# Designing a minibinder against an IclR family regulator

The target is an IclR family transcriptional regulator from Actinomycetes.

Target sequence: MPSAGPASSDSPVSGGDFPRPASGGQAPSGDGAAPRRLLRLIDALCSAQAPVPLAALAASAGLSKPTAHRLLRVLTGEGWAVAHEGGNYSIGPAVRALGAAITGSGSRDSIERVIVELQKEVRQTVHVGVRSGDRIIYTHKVEGDQPFAMASRVGMYQPLHSTAIGKCILSGLDAGALDALVGRAGLGRRTDATITTRAALDEELARVREGGFALDEEENEANVRCIAVPLHTTGRQVAGAVSISTVTFVVAREEVLALRGALTRTAHRLEPLFGS

Starting binder: EEFVELPQPGSSLRIRPQASSLDFLERYVDSLERKSPPEAARRFARIRRALREARREGHSPEVLDRLQRVIAR

Folding the sequences together gives this model.
Amino acid sequence: MPSAGPASSDSPVSGGDFPRPASGGQAPSGDGAAPRRLLRLIDALCSAQAPVPLAALAASAGLSKPTAHRLLRVLTGEGWAVAHEGGNYSIGPAVRALGAAITGSGSRDSIERVIVELQKEVRQTVHVGVRSGDRIIYTHKVEGDQPFAMASRVGMYQPLHSTAIGKCILSGLDAGALDALVGRAGLGRRTDATITTRAALDEELARVREGGFALDEEENEANVRCIAVPLHTTGRQVAGAVSISTVTFVVAREEVLALRGALTRTAHRLEPLFGS
Amino acid sequence: EEFVELPQPGSSLRIRPQASSLDFLERYVDSLERKSPPEAARRFARIRRALREARREGHSPEVLDRLQRVIAR
């Protein structure tokens, strides 16, 4: 057989949040790269408002056109994509059915109700996020009462080290797990305020453990300050966090800190619904 | 849905074209000025003139876009 296994390297994804592997780590040979490429295509399809041309999907997923086409043929064959005239694609009925089955769960509706109540109390944007590999993924969002929109969306990935939700998750890891995760993900700079050294991260996480909350002070995005509290599983592991996101030139740091009480009470209400 | 992006690298905030958006942008400009050296005084005088003109013209996407370009310079 002349063909080797699939390519092991990934390219950066335009328009998505998927980071490339850390330079110090070796990408898994063949088997890890192919599944990740499929996941990037699915994310690009789910994020689109209308059918997307092949070329745009390939670019968004960091793939060559021939590779994207082969993977889209697989997705189309499984009902996860629909091919349209002119080489455009949209998310398919199998994924829509899966989403419908998931959203029919009473647990998800109860979580949304709790965070809507928080948003009404604090008037700021509320997120819930969980760990997904070396990143967080937002599972819920309630938009604040402001003349602006934050770009965050349900299904969007963000770094662990530069987000309040991510710091909550990192604070729950033992030293070995933290070493491995930082080694894989790195501490990439997002802004001038991003924590980019392990020593500074360790100091920050110690403060998170002691205080029971985390701050992101313009570390992931300029002009945005977030406060988060961890959500524990029944085994007392940190599985995610709930956060309030504010704009620094509208809401003072002291006002953000004053929101900790409401956020903590909300976390206690969410924990039996979230990780039970 | 119409939005105008906040004119600063590293920010993904998008502004709705509504009356309160000019107050929001004024707060943003105040914040930028506090972080800027005194040598930027002419820049901020120009920006504040553009803000006053925008308040007289309204808050259409075109006005907010023009204001954003002035703020970015």

All structures and binding effects described here are computed, not measured.

## R14Y+F24M+R27Q

Q: How does the binder fare with R14Y in its strand and F24M+R27Q in its first helix?

A: This mutant is strongly disfavored by the calculation, and cannot be placed reliably on the target. In the parent sequence, Arg14 makes a backbone hydrogen bond with target Ala149, and Arg27 rests on target Val250. Binder Phe24 fills a hydrophobic patch formed by the target's Pro147, Phe148, Val247, Phe249 and Val250. Flexible methionine may fill it poorly, but no change is tested alone.

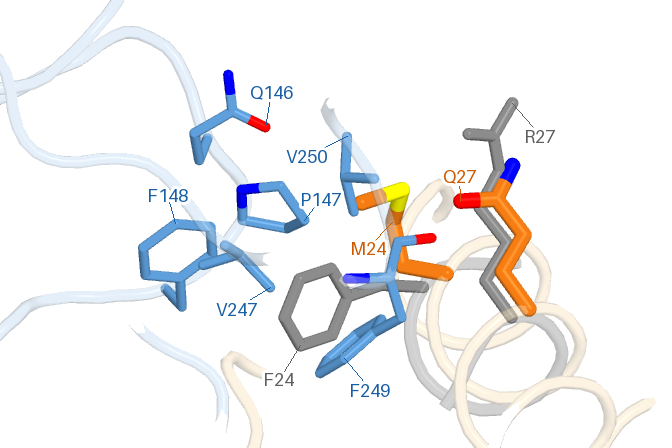
F24M+R27Q laid onto the parent's pose near target Pro147, Phe148 and Phe249, with old side chains gray, new ones orange and target residues blue. The close-ups each come from a single predicted structure, whose polar contacts are dashed; the text follows the consensus of the predictions, so the two can differ.

## F24L+Y28H

Q: What follows from F24L+Y28H, both in the first helix?

A: Binding is predicted to be greatly impaired, and no dependable pose emerges. Binder Phe24 and Tyr28 both lie against target Phe249 in the parent sequence. Smaller leucine and more polar histidine probably cover that aromatic surface less well.

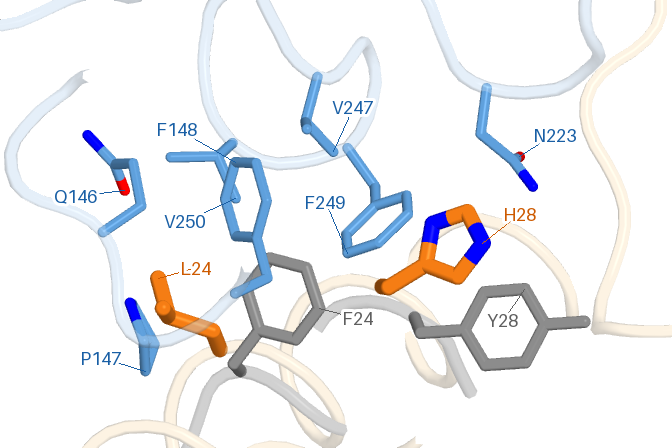
F24L+Y28H overlaid on the parent's pose, with target Phe148, Val247 and Phe249.

## S20G+R49A

Q: What does S20G+R49A do, with a change in each of the first two helices?

A: It is predicted to improve binding and becomes the parent sequence. Binder position 20 only grazes target Pro147 as either serine or glycine, and position 49 has no lasting target contact before or after. The contacts do not explain the gain.

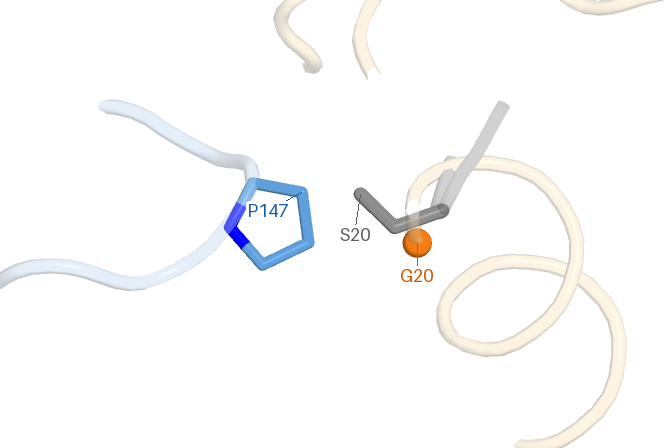
S20G beside target Pro147.

## I15T+Q18E+K35H

Q: How is I15T+Q18E+K35H judged, spanning the strand, a loop and the first helix?

A: The calculation heavily disfavors it and leaves its placement uncertain. In the parent sequence, Ile15 brushes target Pro147 and Phe148, Gln18 leans on that proline, and Lys35 skims target Glu218 and Asn223. Added polarity and negative charge beside a nonpolar patch could be costly, though the changes cannot be separated.

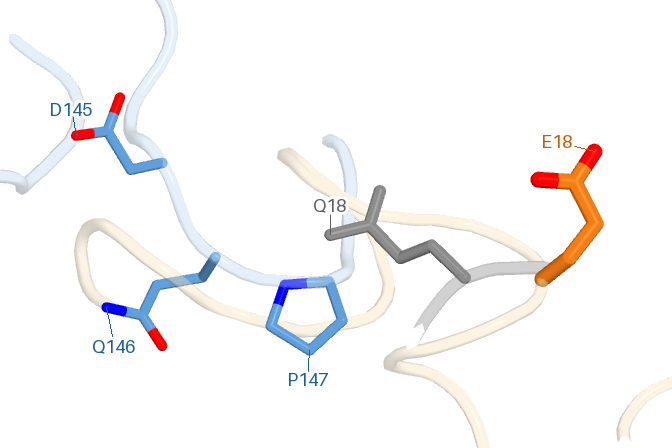
Q18E laid onto the parent's pose near target Asp145, Gln146 and Pro147.

## F24I+K35R

Q: What happens with F24I+K35R in the first helix?

A: The pair is predicted to impair binding. Binder Ile24 keeps only target Pro147 from the patch that phenylalanine covers, suggesting that it lacks the ring's reach. Binder Arg35 loses lysine's marginal contacts, and binder Ser31 comes off target Phe249.

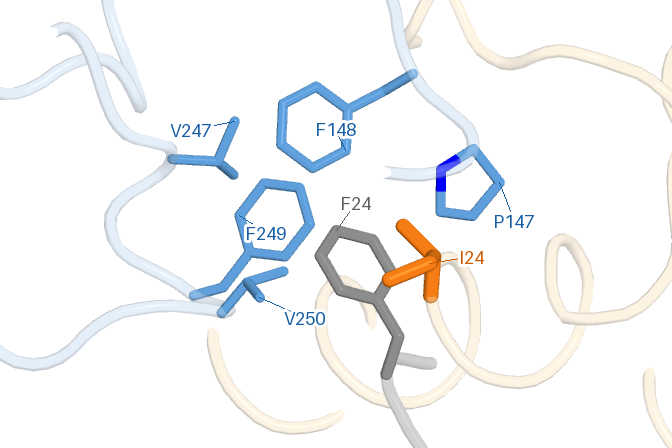
F24I with target Pro147, Phe148, Val247, Phe249 and Val250.

## F3A+L13M

Q: What is the effect of F3A near the N-terminus with L13M in the strand?

A: Predicted binding is essentially unchanged, and the parent sequence stays. Binder Ala3 gives up phenylalanine's packing on target Ala149. Binder Met13 retains leucine's contacts with target Phe148 and Val247, but not Met150 and Val224. The lost contacts seem dispensable while position 13 remains hydrophobic.

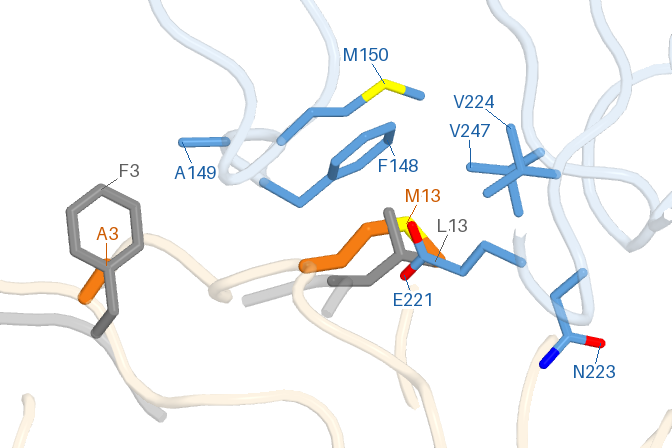
F3A+L13M with target Phe148, Ala149, Met150, Val224 and Val247.

## E5P+I15V+S21G

Q: How does E5P+I15V+S21G fare, across the opening loop, strand and first helix?

A: The calculation favors this mutant, and all three changes carry forward. Binder position 5 stays clear of the target, while positions 15 and 21 still only brush the area around target Pro147. Elsewhere, binder Ser12 gains a backbone hydrogen bond with target Ala151, and binder Gln18 leaves the target proline. Better strand pairing may account for the gain, but no single change can be credited.

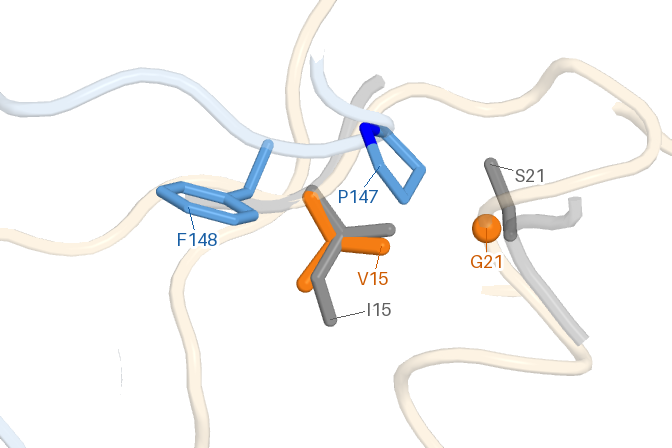
I15V+S21G near target Pro147 and Phe148.

## R16M+F24M

Q: What comes of R16M, just after the strand, together with F24M?

A: A large loss of binding is predicted, and the binder shifts. Binder Met16 keeps the backbone hydrogen bond with target Pro147 and packs there and on target Glu143 and Ala149. However, it lacks arginine's hydrogen bond to the backbone of target Gln146. Binder Met24 retreats from most of the hydrophobic patch to target Asp145, Gln146 and Pro147.

Binder Ser11 and Ser12 also lose hydrogen bonds to target Glu221 and Ala151, respectively. New packing by binder Pro7 on target Phe148 and Phe249 apparently cannot compensate.

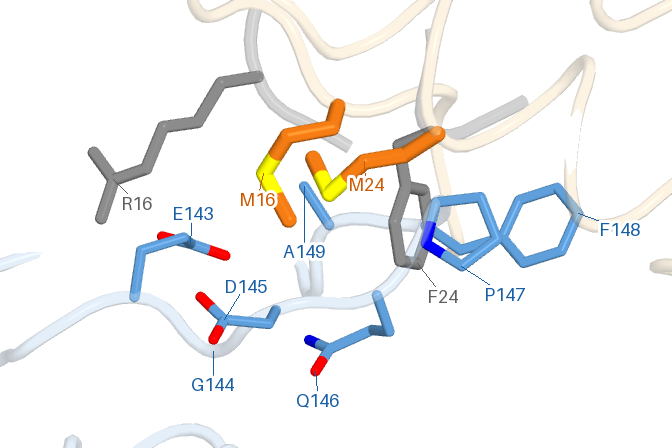
R16M+F24M along target Glu143 to Ala149, with the old binder laid onto the new pose.

## Q18H+H59P

Q: What do the loop changes Q18H+H59P bring?

A: Binding is predicted to improve, making this the new parent sequence. Binder His18 settles on target Pro147, which glutamine no longer holds steadily. Flat rings often stack well on proline, a plausible source of the gain. Binder position 59 remains off the interface, though an indirect contribution is possible.

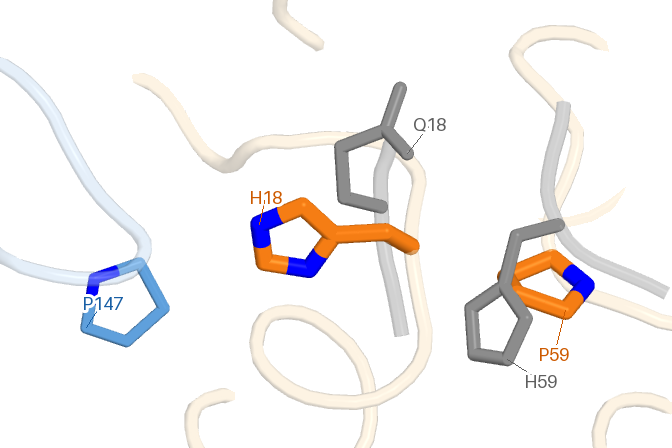
Q18H+H59P, with target Pro147 drawn.

## G20E+F24L

Q: How does the first helix respond to G20E+F24L?

A: The mutant is sharply disfavored by the calculation. Binder Leu24 reaches only Pro147 of the target patch, and binder Glu20 loses glycine's faint contact with that proline. The binder's Ser12, Leu13 and His18 also let go of target Ala151, Phe148 and Pro147, respectively. Losing the ring may loosen the wider interface, although the glutamate could contribute.

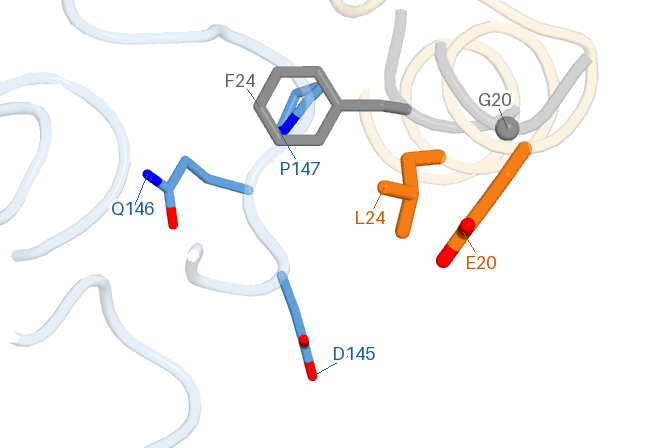
G20E+F24L near target Asp145, Gln146 and Pro147, with the old binder superposed on the new pose.

## R27A

Q: What does R27A do alone in the first helix?

A: It is predicted to impair binding severely. Binder position 27 touches target Phe249 as either arginine or alanine, so the contacts do not explain the drop. Arginine's long side chain may cover the ring more fully, or its charge may matter.

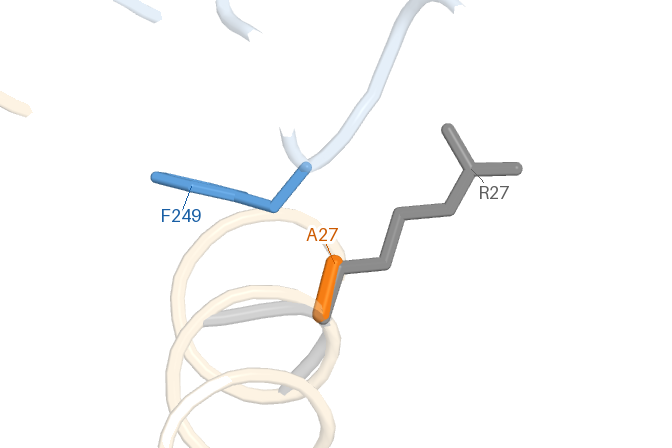
R27A beside target Phe249, with the old binder laid onto the new pose.

## S11R+F24M

Q: What results from pairing the loop change S11R with F24M?

A: The calculation disfavors it by a wide margin, and the pose moves. Binder Arg11 loses serine's light contact with target Glu221, despite the complementary charge. Binder Met24 holds target Pro147, Phe148 and Val250 but misses Val247 and Phe249. Binder Arg27 and Ser31 also leave target Phe249, suggesting that Phe24 helps seat the helix.

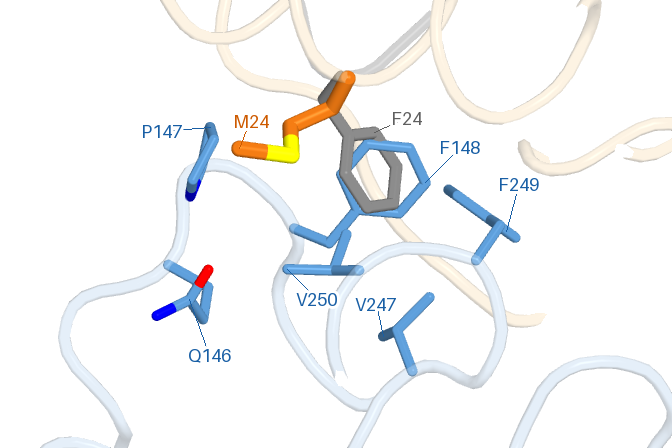
F24M with target Pro147, Phe148, Val247, Phe249 and Val250.

## P61L

Q: What is the outcome of P61L in the third helix?

A: This mutant is favored by the calculation and becomes the parent sequence. Neither side chain makes a stable target contact, so the interface offers no explanation. An effect on the binder's own fold is possible.

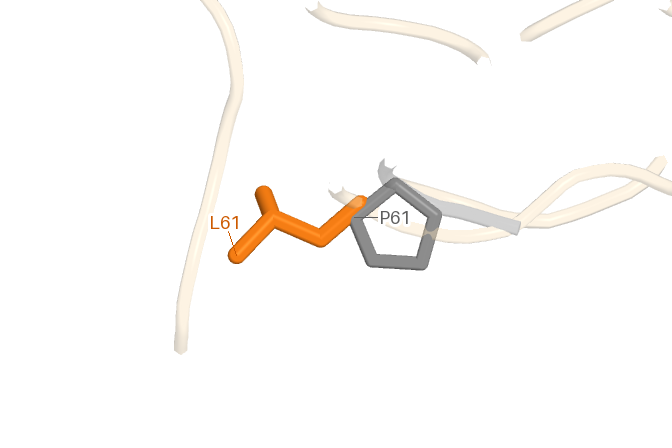
P61L, with no target residue close enough to draw.

## F24P

Q: How does F24P fare by itself in the first helix?

A: Predicted binding is greatly impaired, and no trustworthy complex is found. Proline removes the ring that spans the target's hydrophobic patch, and its lack of a backbone NH can disrupt a helix. Either could be responsible.

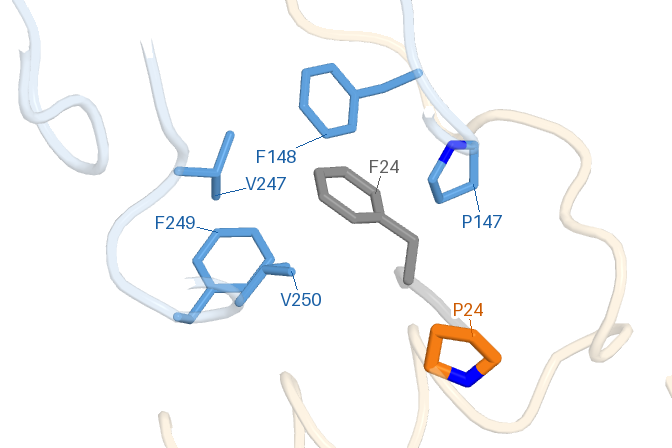
F24P overlaid on the parent's pose, with target Pro147, Phe148, Val247, Phe249 and Val250.

## Q8L

Q: What does Q8L do in the opening loop?

A: It is predicted to impair binding and is not kept. Binder Gln8 lightly touches target Ala222 and Asn223, whereas leucine has no persistent contact. A polar side chain may suit this edge better. Binder Arg27 gains packing on target Val250, apparently without offsetting the loss.

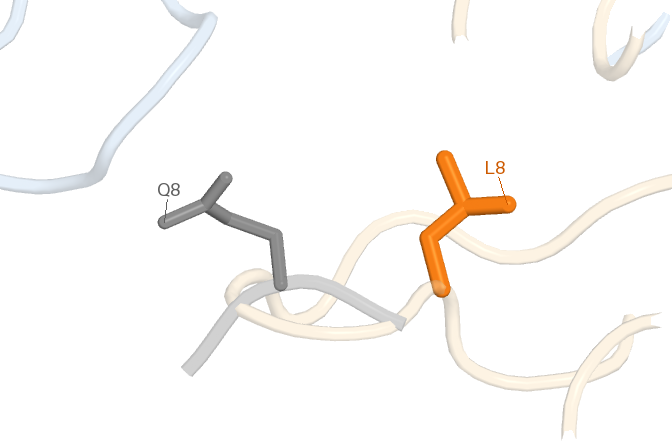
Q8L with the old binder laid onto the new pose and no target residue near enough to draw.

## The final design

The best design carries E5P+I15V+S20G+S21G+Q18H+R49A+H59P+P61L. The calculation strongly favors it over the start and models its interface with confidence.

Final sequence: EEFVPLPQPGSSLRVRPHAGGLDFLERYVDSLERKSPPEAARRFARIRAALREARREGPSLEVLDRLQRVIAR

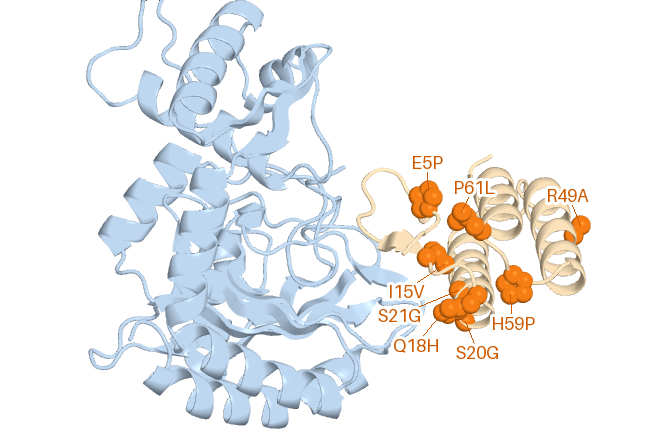
The final complex, with the target pale blue, the binder pale orange and side chains that differ from the start as orange spheres.

## What this target wants

The predictions favor phenylalanine at binder position 24, spanning target Pro147, Phe148, Val247, Phe249 and Val250. Every mutant replacing it is disfavored, though only proline is tested alone. Binder Arg27, Tyr28 and Ser31 gather on target Phe249, and a single change supports keeping the long arginine.

Along the target's edge, the favored designs pair binder Ser12, Arg14 and Arg16 with target Ala151, Ala149 and Pro147 through backbone hydrogen bonds. Binder Ser11 and Ser12 hydrogen-bond to target Glu221, and binder Arg16 to the backbone of target Gln146. On the binder, the predictions also support a hydrophobic residue at 13, histidine at 18, glycines at 20 and 21 and glutamine at 8, while Phe3 appears optional.

They argue against nonaromatic replacements at binder position 24, alanine at 27 and leucine at 8 and, less certainly, against acidic side chains beside target Pro147.